Side-chain changes in a nanobody against a pyrin domain-containing protein

Target, a pyrin domain-containing protein from Sauria: MEKTVKDHLVYKIRELGQDELKEFKSKLNTFPVKEGYNRIPWGELEKADVLDVVRKLIGYYKEDYAVEVTVKLLTDINKRDLAERLLKETGTALQRESGSSIVSPKQPIHLGNTS

Starting nanobody binder, numbered sequentially along the chain: EVQLVESGGGLVQPGGSLTLSCAASGFSFILFDMAWYRQAPGKKRELVAGISIVGTTDYADSVKGRFTISRDNAKNSVYLQMNSLRAEDTAVYYCAAGELGYTYDEAAADYWGQGTLVTVSS

The predicted pose of the binder on its target:
Amino acid sequence: MEKTVKDHLVYKIRELGQDELKEFKSKLNTFPVKEGYNRIPWGELEKADVLDVVRKLIGYYKEDYAVEVTVKLLTDINKRDLAERLLKETGTALQRESGSSIVSPKQPIHLGNTS
Amino acid sequence: EVQLVESGGGLVQPGGSLTLSCAASGFSFILFDMAWYRQAPGKKRELVAGISIVGTTDYADSVKGRFTISRDNAKNSVYLQMNSLRAEDTAVYYCAAGELGYTYDEAAADYWGQGTLVTVSS
Repeated sequence: MEKTVKDHLVYKIRELGQDELKEFKSKLNTFPVKEGYNRIPWGELEKADVLDVVRKLIGYYKEDYAVEVTVKLLTDINKRDLAERLLKETGTALQRESGSSIVSPKQPIHLGNTS
Repeated sequence: EVQLVESGGGLVQPGGSLTLSCAASGFSFILFDMAWYRQAPGKKRELVAGISIVGTTDYADSVKGRFTISRDNAKNSVYLQMNSLRAEDTAVYYCAAGELGYTYDEAAADYWGQGTLVTVSS
């Protein structure tokens, strides 16, 4: 059965110990997100288990930015091997789902509002 | 040791095309945002294009529609396809790598290549 981006995030974040998960959530709360995205409030993270955290990541950031943020947070808490595995494993999934590596924030198809 | 080795530079006529390559070694390439910069004689080094660890790209306005950045994590390489070249594109092109989600601030880059010269001339 093919694993989704969500599945990959759950499996990798689940590898964190209890103290590591607390550090991950703390850094997620203060992560300097790109324009167009909102930070996840501490109240939503403080008592979140792994499944809750992943749901928040995808809900706030969508799949590809959620992967980017997670990889960068794992790197920042000295889990480089885990970060590499996550990125490799989701790279194929992201490419299949999007059909290209240009899951670009602003394709020429739509300007929308300027915000 | 960390190395970024640029190649593919050369002399090309206006309107021509060139592909630059940057081969990386000595660090976990997949975890780094990658960028191309250029520096023309007497000018500041400027960002040309960047590509994030998930493949999101950014381009300088002066090259949009003409240049394409890509990466191949299996080959630890980043590429810059340059089309419709102009004399103003003449510069030394540098490959750079940054960790932790850099916004391509030149001062924040962790590693730099030695550069490859591109000359656009008739």

Every structure and binding outcome here comes from computation rather than experiment.

1. What is I53V, in the binder's CDR2, likely to do to binding? Result: Likely enhance it. Isoleucine lies against target E68, V71, K72 and L87, while valine, in a shifted pose, keeps E68 and L87. The shorter side chain may let the loop settle better, though the contacts alone do not explain the gain. This candidate replaces the starting design as the reference, the best design so far.

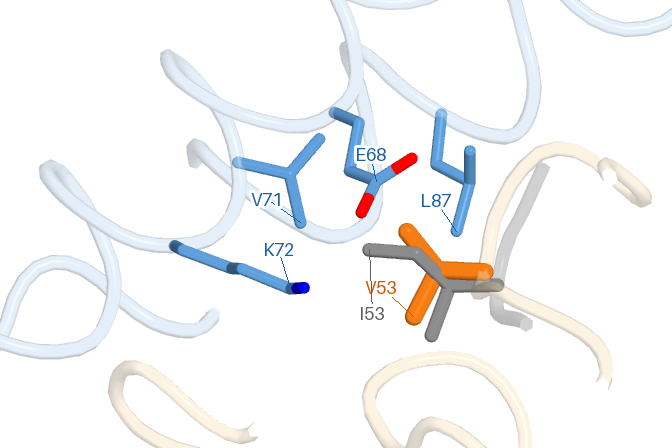
I53V beside E68, V71, K72 and L87, with the old side chain gray, the new one orange and target residues blue. Only one of the repeated predictions is pictured each time, with dashes for its possible hydrogen bonds; a bond that most other predictions lack is treated as absent in the text.

2. Would you expect L31K, in CDR1, to destabilise the complex? Result: Yes, it is likely destabilised severely. Leucine rests on target R80, A83 and E84, whereas the lysine candidate cannot be placed reliably. This helical patch probably suits a nonpolar group better than a charge.

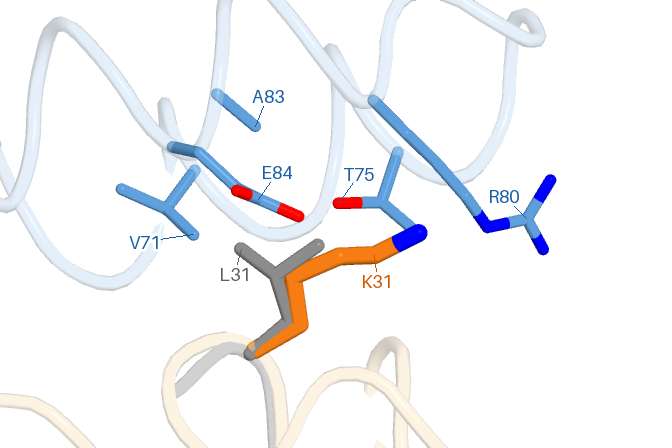
L31K laid onto the reference pose, with target R80, A83 and E84.

3. What is the binding consequence of L31G? Result: Greatly reduced predicted binding. Glycine removes the side chain that covers target R80, A83 and E84, and again no dependable pose emerges. Together with L31K, this suggests that leucine's hydrophobic bulk anchors the interface.

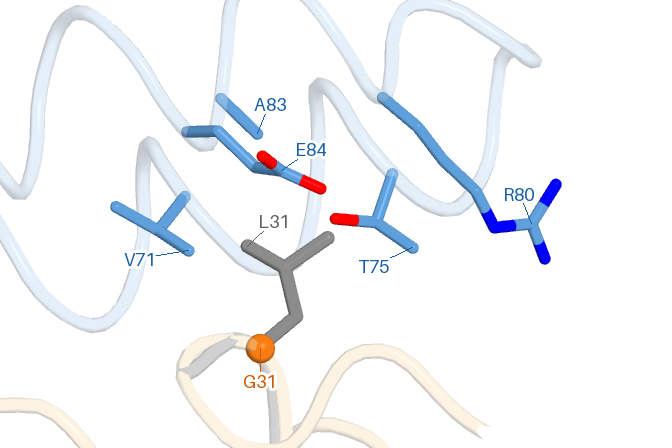
L31G laid onto the reference pose, with target R80, A83 and E84.

4. Does S28Y, in CDR1, make a better, worse or equivalent binder? Result: A worse predicted binder. Serine hydrogen-bonds to target E84. Tyrosine keeps that bond and leans on R80 and E84, while a shift brings binder I51 against target S101. These added contacts leave the decline unexplained.

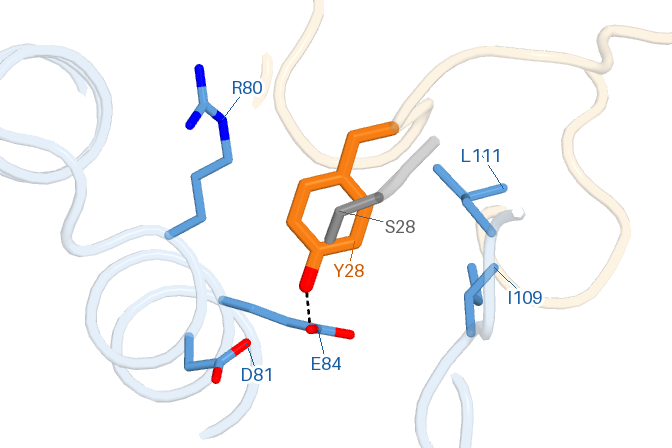
S28Y with target R80, D81 and E84.

5. Should L100G, in CDR3, be considered a downgrade from the reference? Result: No, it is predicted to be essentially a lateral move. Leucine sits against target T75 and D76, while glycine only grazes K72 and D76 as the pose shifts. The leucine's packing seems to contribute little overall, but the reference keeps it.

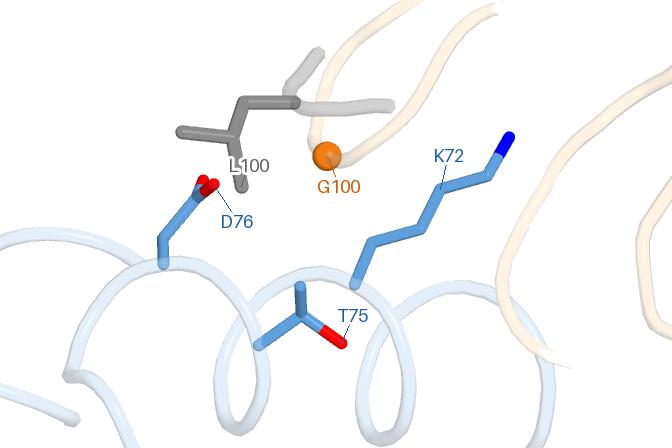
L100G with target K72, T75 and D76.

6. What is V54Q, in CDR2, likely to do to binding? Result: Likely diminish it sharply. Valine nestles against target V67, E68 and L94, but glutamine yields no trustworthy pose. A longer, polar side chain is probably a poor match for this largely nonpolar spot.

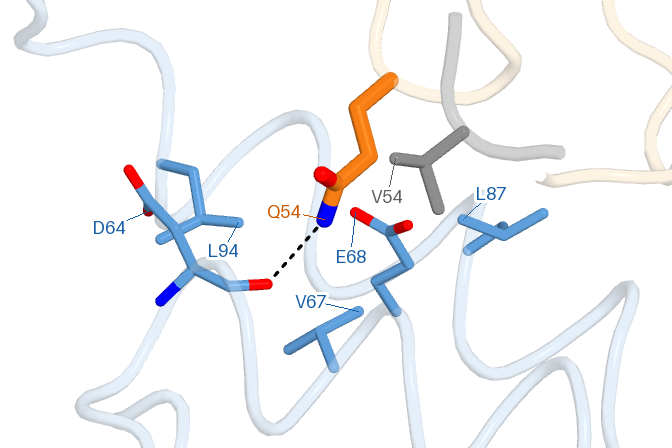
V54Q with target V67, E68 and L94.

7. Would you expect D33E, in CDR1, to destabilise the complex? Result: Yes, a large loss of stability is likely. Aspartate forms a salt bridge with target K72 despite the nearby negative charge of E68. Glutamate loses the bridge and stays near E68. As the pose shifts, binder L100 trades target D76 for V71, binder V53 leaves target E68, and binder E99 leaves target T75. Since the charge is unchanged, the extra length appears responsible.

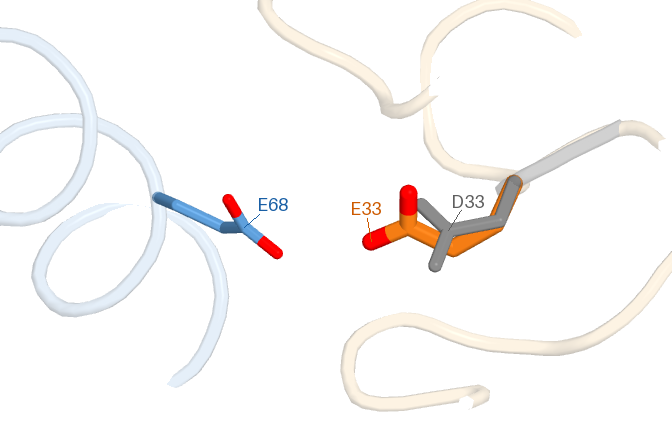
D33E near target E68, with the old binder laid onto the new pose.

8. How would you summarise the effect of T56Y, in CDR2? Result: Reduced predicted binding. Threonine only brushes target K34, whereas tyrosine lies against D64 and Y65 in a shifted pose. Accommodating the ring may cost more than its contacts return.

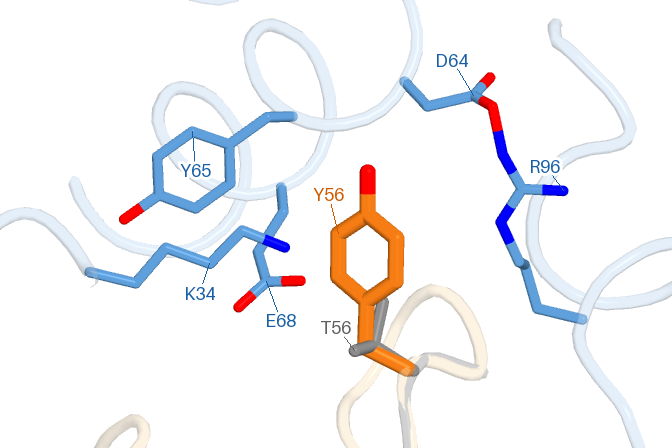
T56Y near target K34, D64 and Y65, with the old binder laid onto the new pose.

9. Is the T56D candidate better, worse or equivalent? Result: A worse binder, as modelled. Aspartate turns threonine's faint contact with target K34 into a salt bridge, and the pose shifts. The pairing looks favorable, so the contacts do not account for the loss.

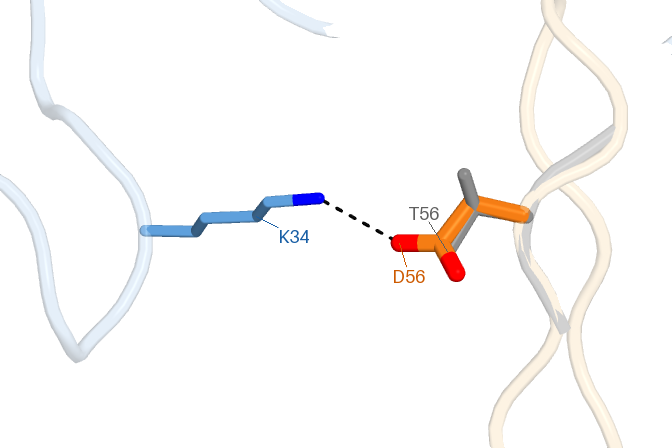
T56D near target K34, with the old binder laid onto the new pose.

10. Does V54N count as a downgrade from the reference? Result: Yes, a steep predicted downgrade. Valine's fit against target V67, E68 and L94 gives way to an uncertain placement of the binder. Asparagine is close to valine in size, which suggests that nonpolar character or branched shape matters here.

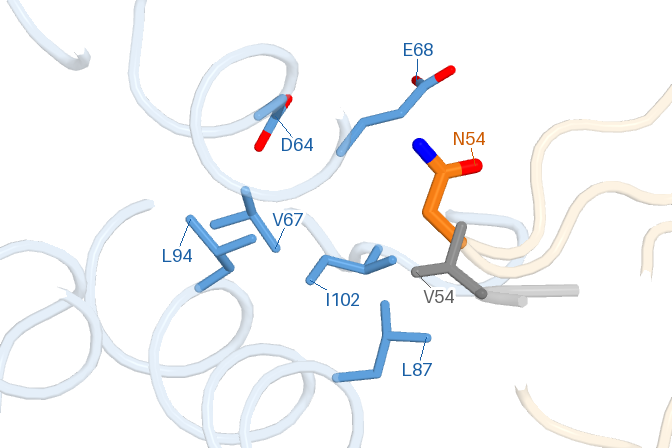
V54N with target V67, E68 and L94.

11. What is S28E likely to do to binding? Result: Likely little or nothing. In a shifted pose, serine's hydrogen bond to target E84 is replaced by a salt bridge with R80. The glutamate also sits near the negative E84, so attraction and repulsion may roughly cancel. The reference retains serine.

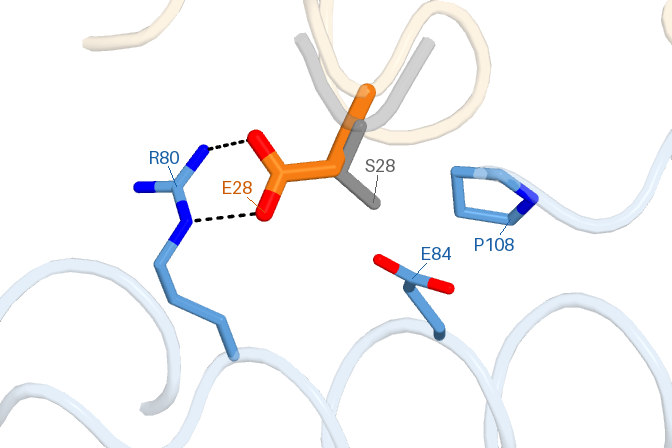
S28E with target R80 and E84.

12. Would you expect V54Y to destabilise the complex? Result: Yes, it is likely much less stable. The binder adopts a different pose, in which tyrosine meets target E68 and L87 and hydrogen-bonds to the E68 backbone. Valine's contacts with V67 and L94 are gone, probably because the ring cannot fit in the same space.

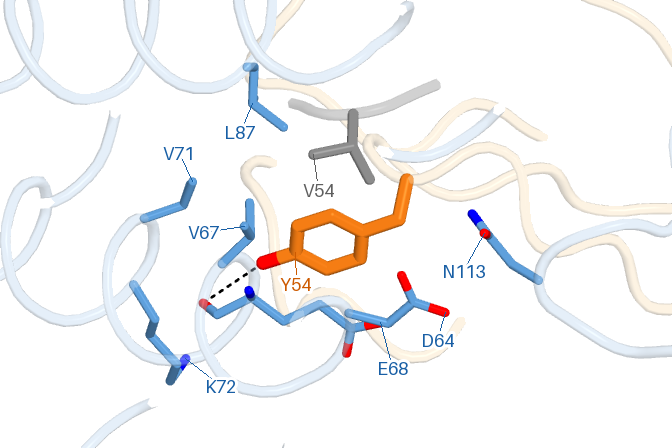
V54Y with target V67, E68 and L87.

13. What does V54M mean for binding? Result: Binding is predicted to fall substantially. Methionine keeps target V67 and E68 but loses L94. The pose shifts, parting binder D33 and V53 from target E68 and breaking the D33 salt bridge to target K72. Hydrophobicity alone seems insufficient, since a longer side chain can unsettle its neighbors.

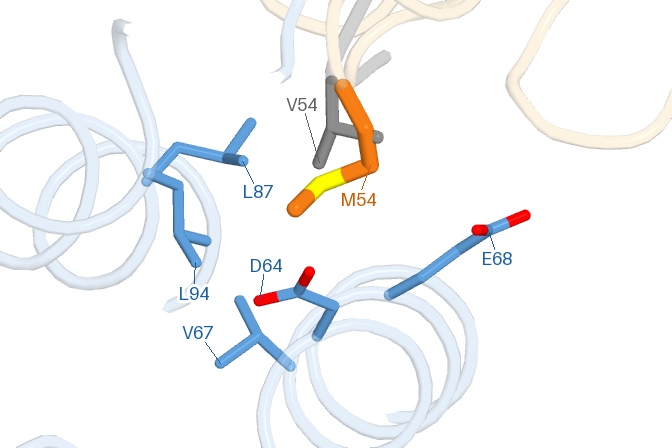
V54M with target V67, E68 and L94.

14. How does T56K rate: better, worse or equivalent? Result: A far worse predicted binder. A marginal contact with target K34 becomes an equally marginal one with D64. Meanwhile, binder E99 and L100 lose their packing on target T75 and D76, respectively. The damage may come from the shifted pose loosening CDR3.

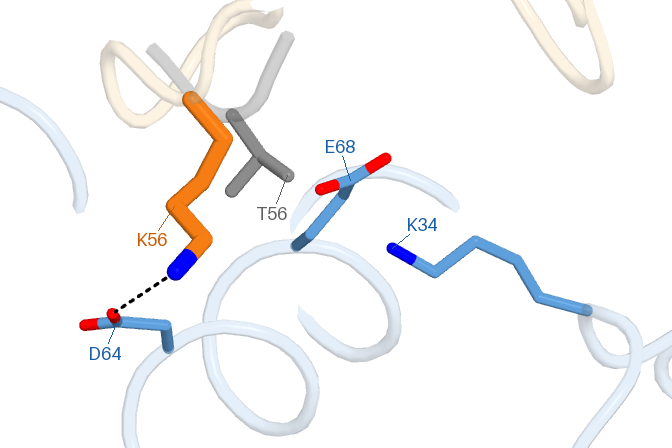
T56K with target K34, D64 and E68.

15. Should G101T, in CDR3, be considered a downgrade? Result: No, it is a predicted upgrade. Glycine scarcely reaches target P32 and K72, whereas threonine's backbone hydrogen-bonds to K72 in a shifted pose. Being less flexible, threonine may hold the loop in a shape that suits this bond. The candidate, carrying I53V and G101T, becomes the reference.

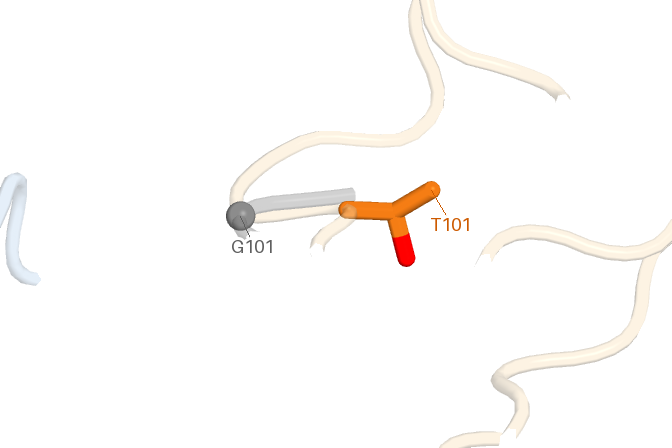
G101T, with the old binder laid onto the new pose and no target residue close enough to draw.

16. What is S28R likely to do to binding? Result: Likely enhance it. Where serine hydrogen-bonds to target E84, arginine forms salt bridges with D81 and E84 and lies along R80 as the pose shifts. Its long, positive side chain plausibly complements this acidic pair in a way that tyrosine and glutamate cannot. The change joins the reference.

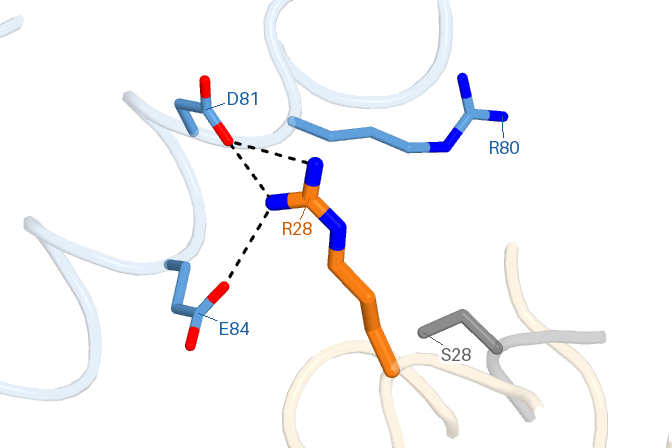
S28R with target R80, D81 and E84.

The best design overall combines I53V, G101T and S28R. Its interface is modelled with confidence, and it is predicted to bind far better than the starting design.

Final sequence: EVQLVESGGGLVQPGGSLTLSCAASGFRFILFDMAWYRQAPGKKRELVAGISVVGTTDYADSVKGRFTISRDNAKNSVYLQMNSLRAEDTAVYYCAAGELTYTYDEAAADYWGQGTLVTVSS

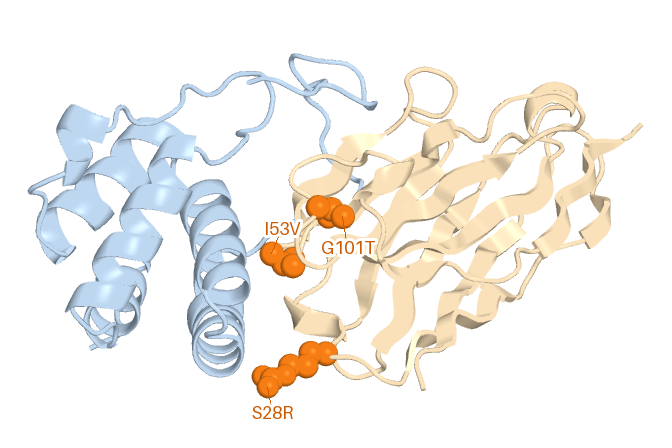
The whole final complex, with the target pale blue, the binder pale orange and the side chains changed by S28R, I53V and G101T as orange spheres.

For this target, the predictions favor nonpolar side chains fitted to its helices and supported by well-placed charges. In CDR1, binder I30 and L31 cover the target stretch from R80 to K88, and arginine at binder position 28 pairs with target D81 and E84. In CDR2, compact valines at 53 and 54 suit target V67, E68, V71 and L87, while binder S52 hydrogen-bonds to E68. At binder position 33, the short aspartate is favored for pairing with target K72. In CDR3, E99 bridges to target R80, T101 bonds through its backbone to target K72, and Y102 rests on target F31, P32 and K72. The binder's I30, S52, E99 and Y102 are never varied, so their roles rest on modelled contacts alone.

On the binder, the predictions tolerate glycine at 100 and glutamate at 28. They disfavor lysine or glycine at 31, glutamate at 33, polar or larger residues at 54, tyrosine at 28, and tyrosine, aspartate or lysine at 56, even where the change adds an attractive-looking contact.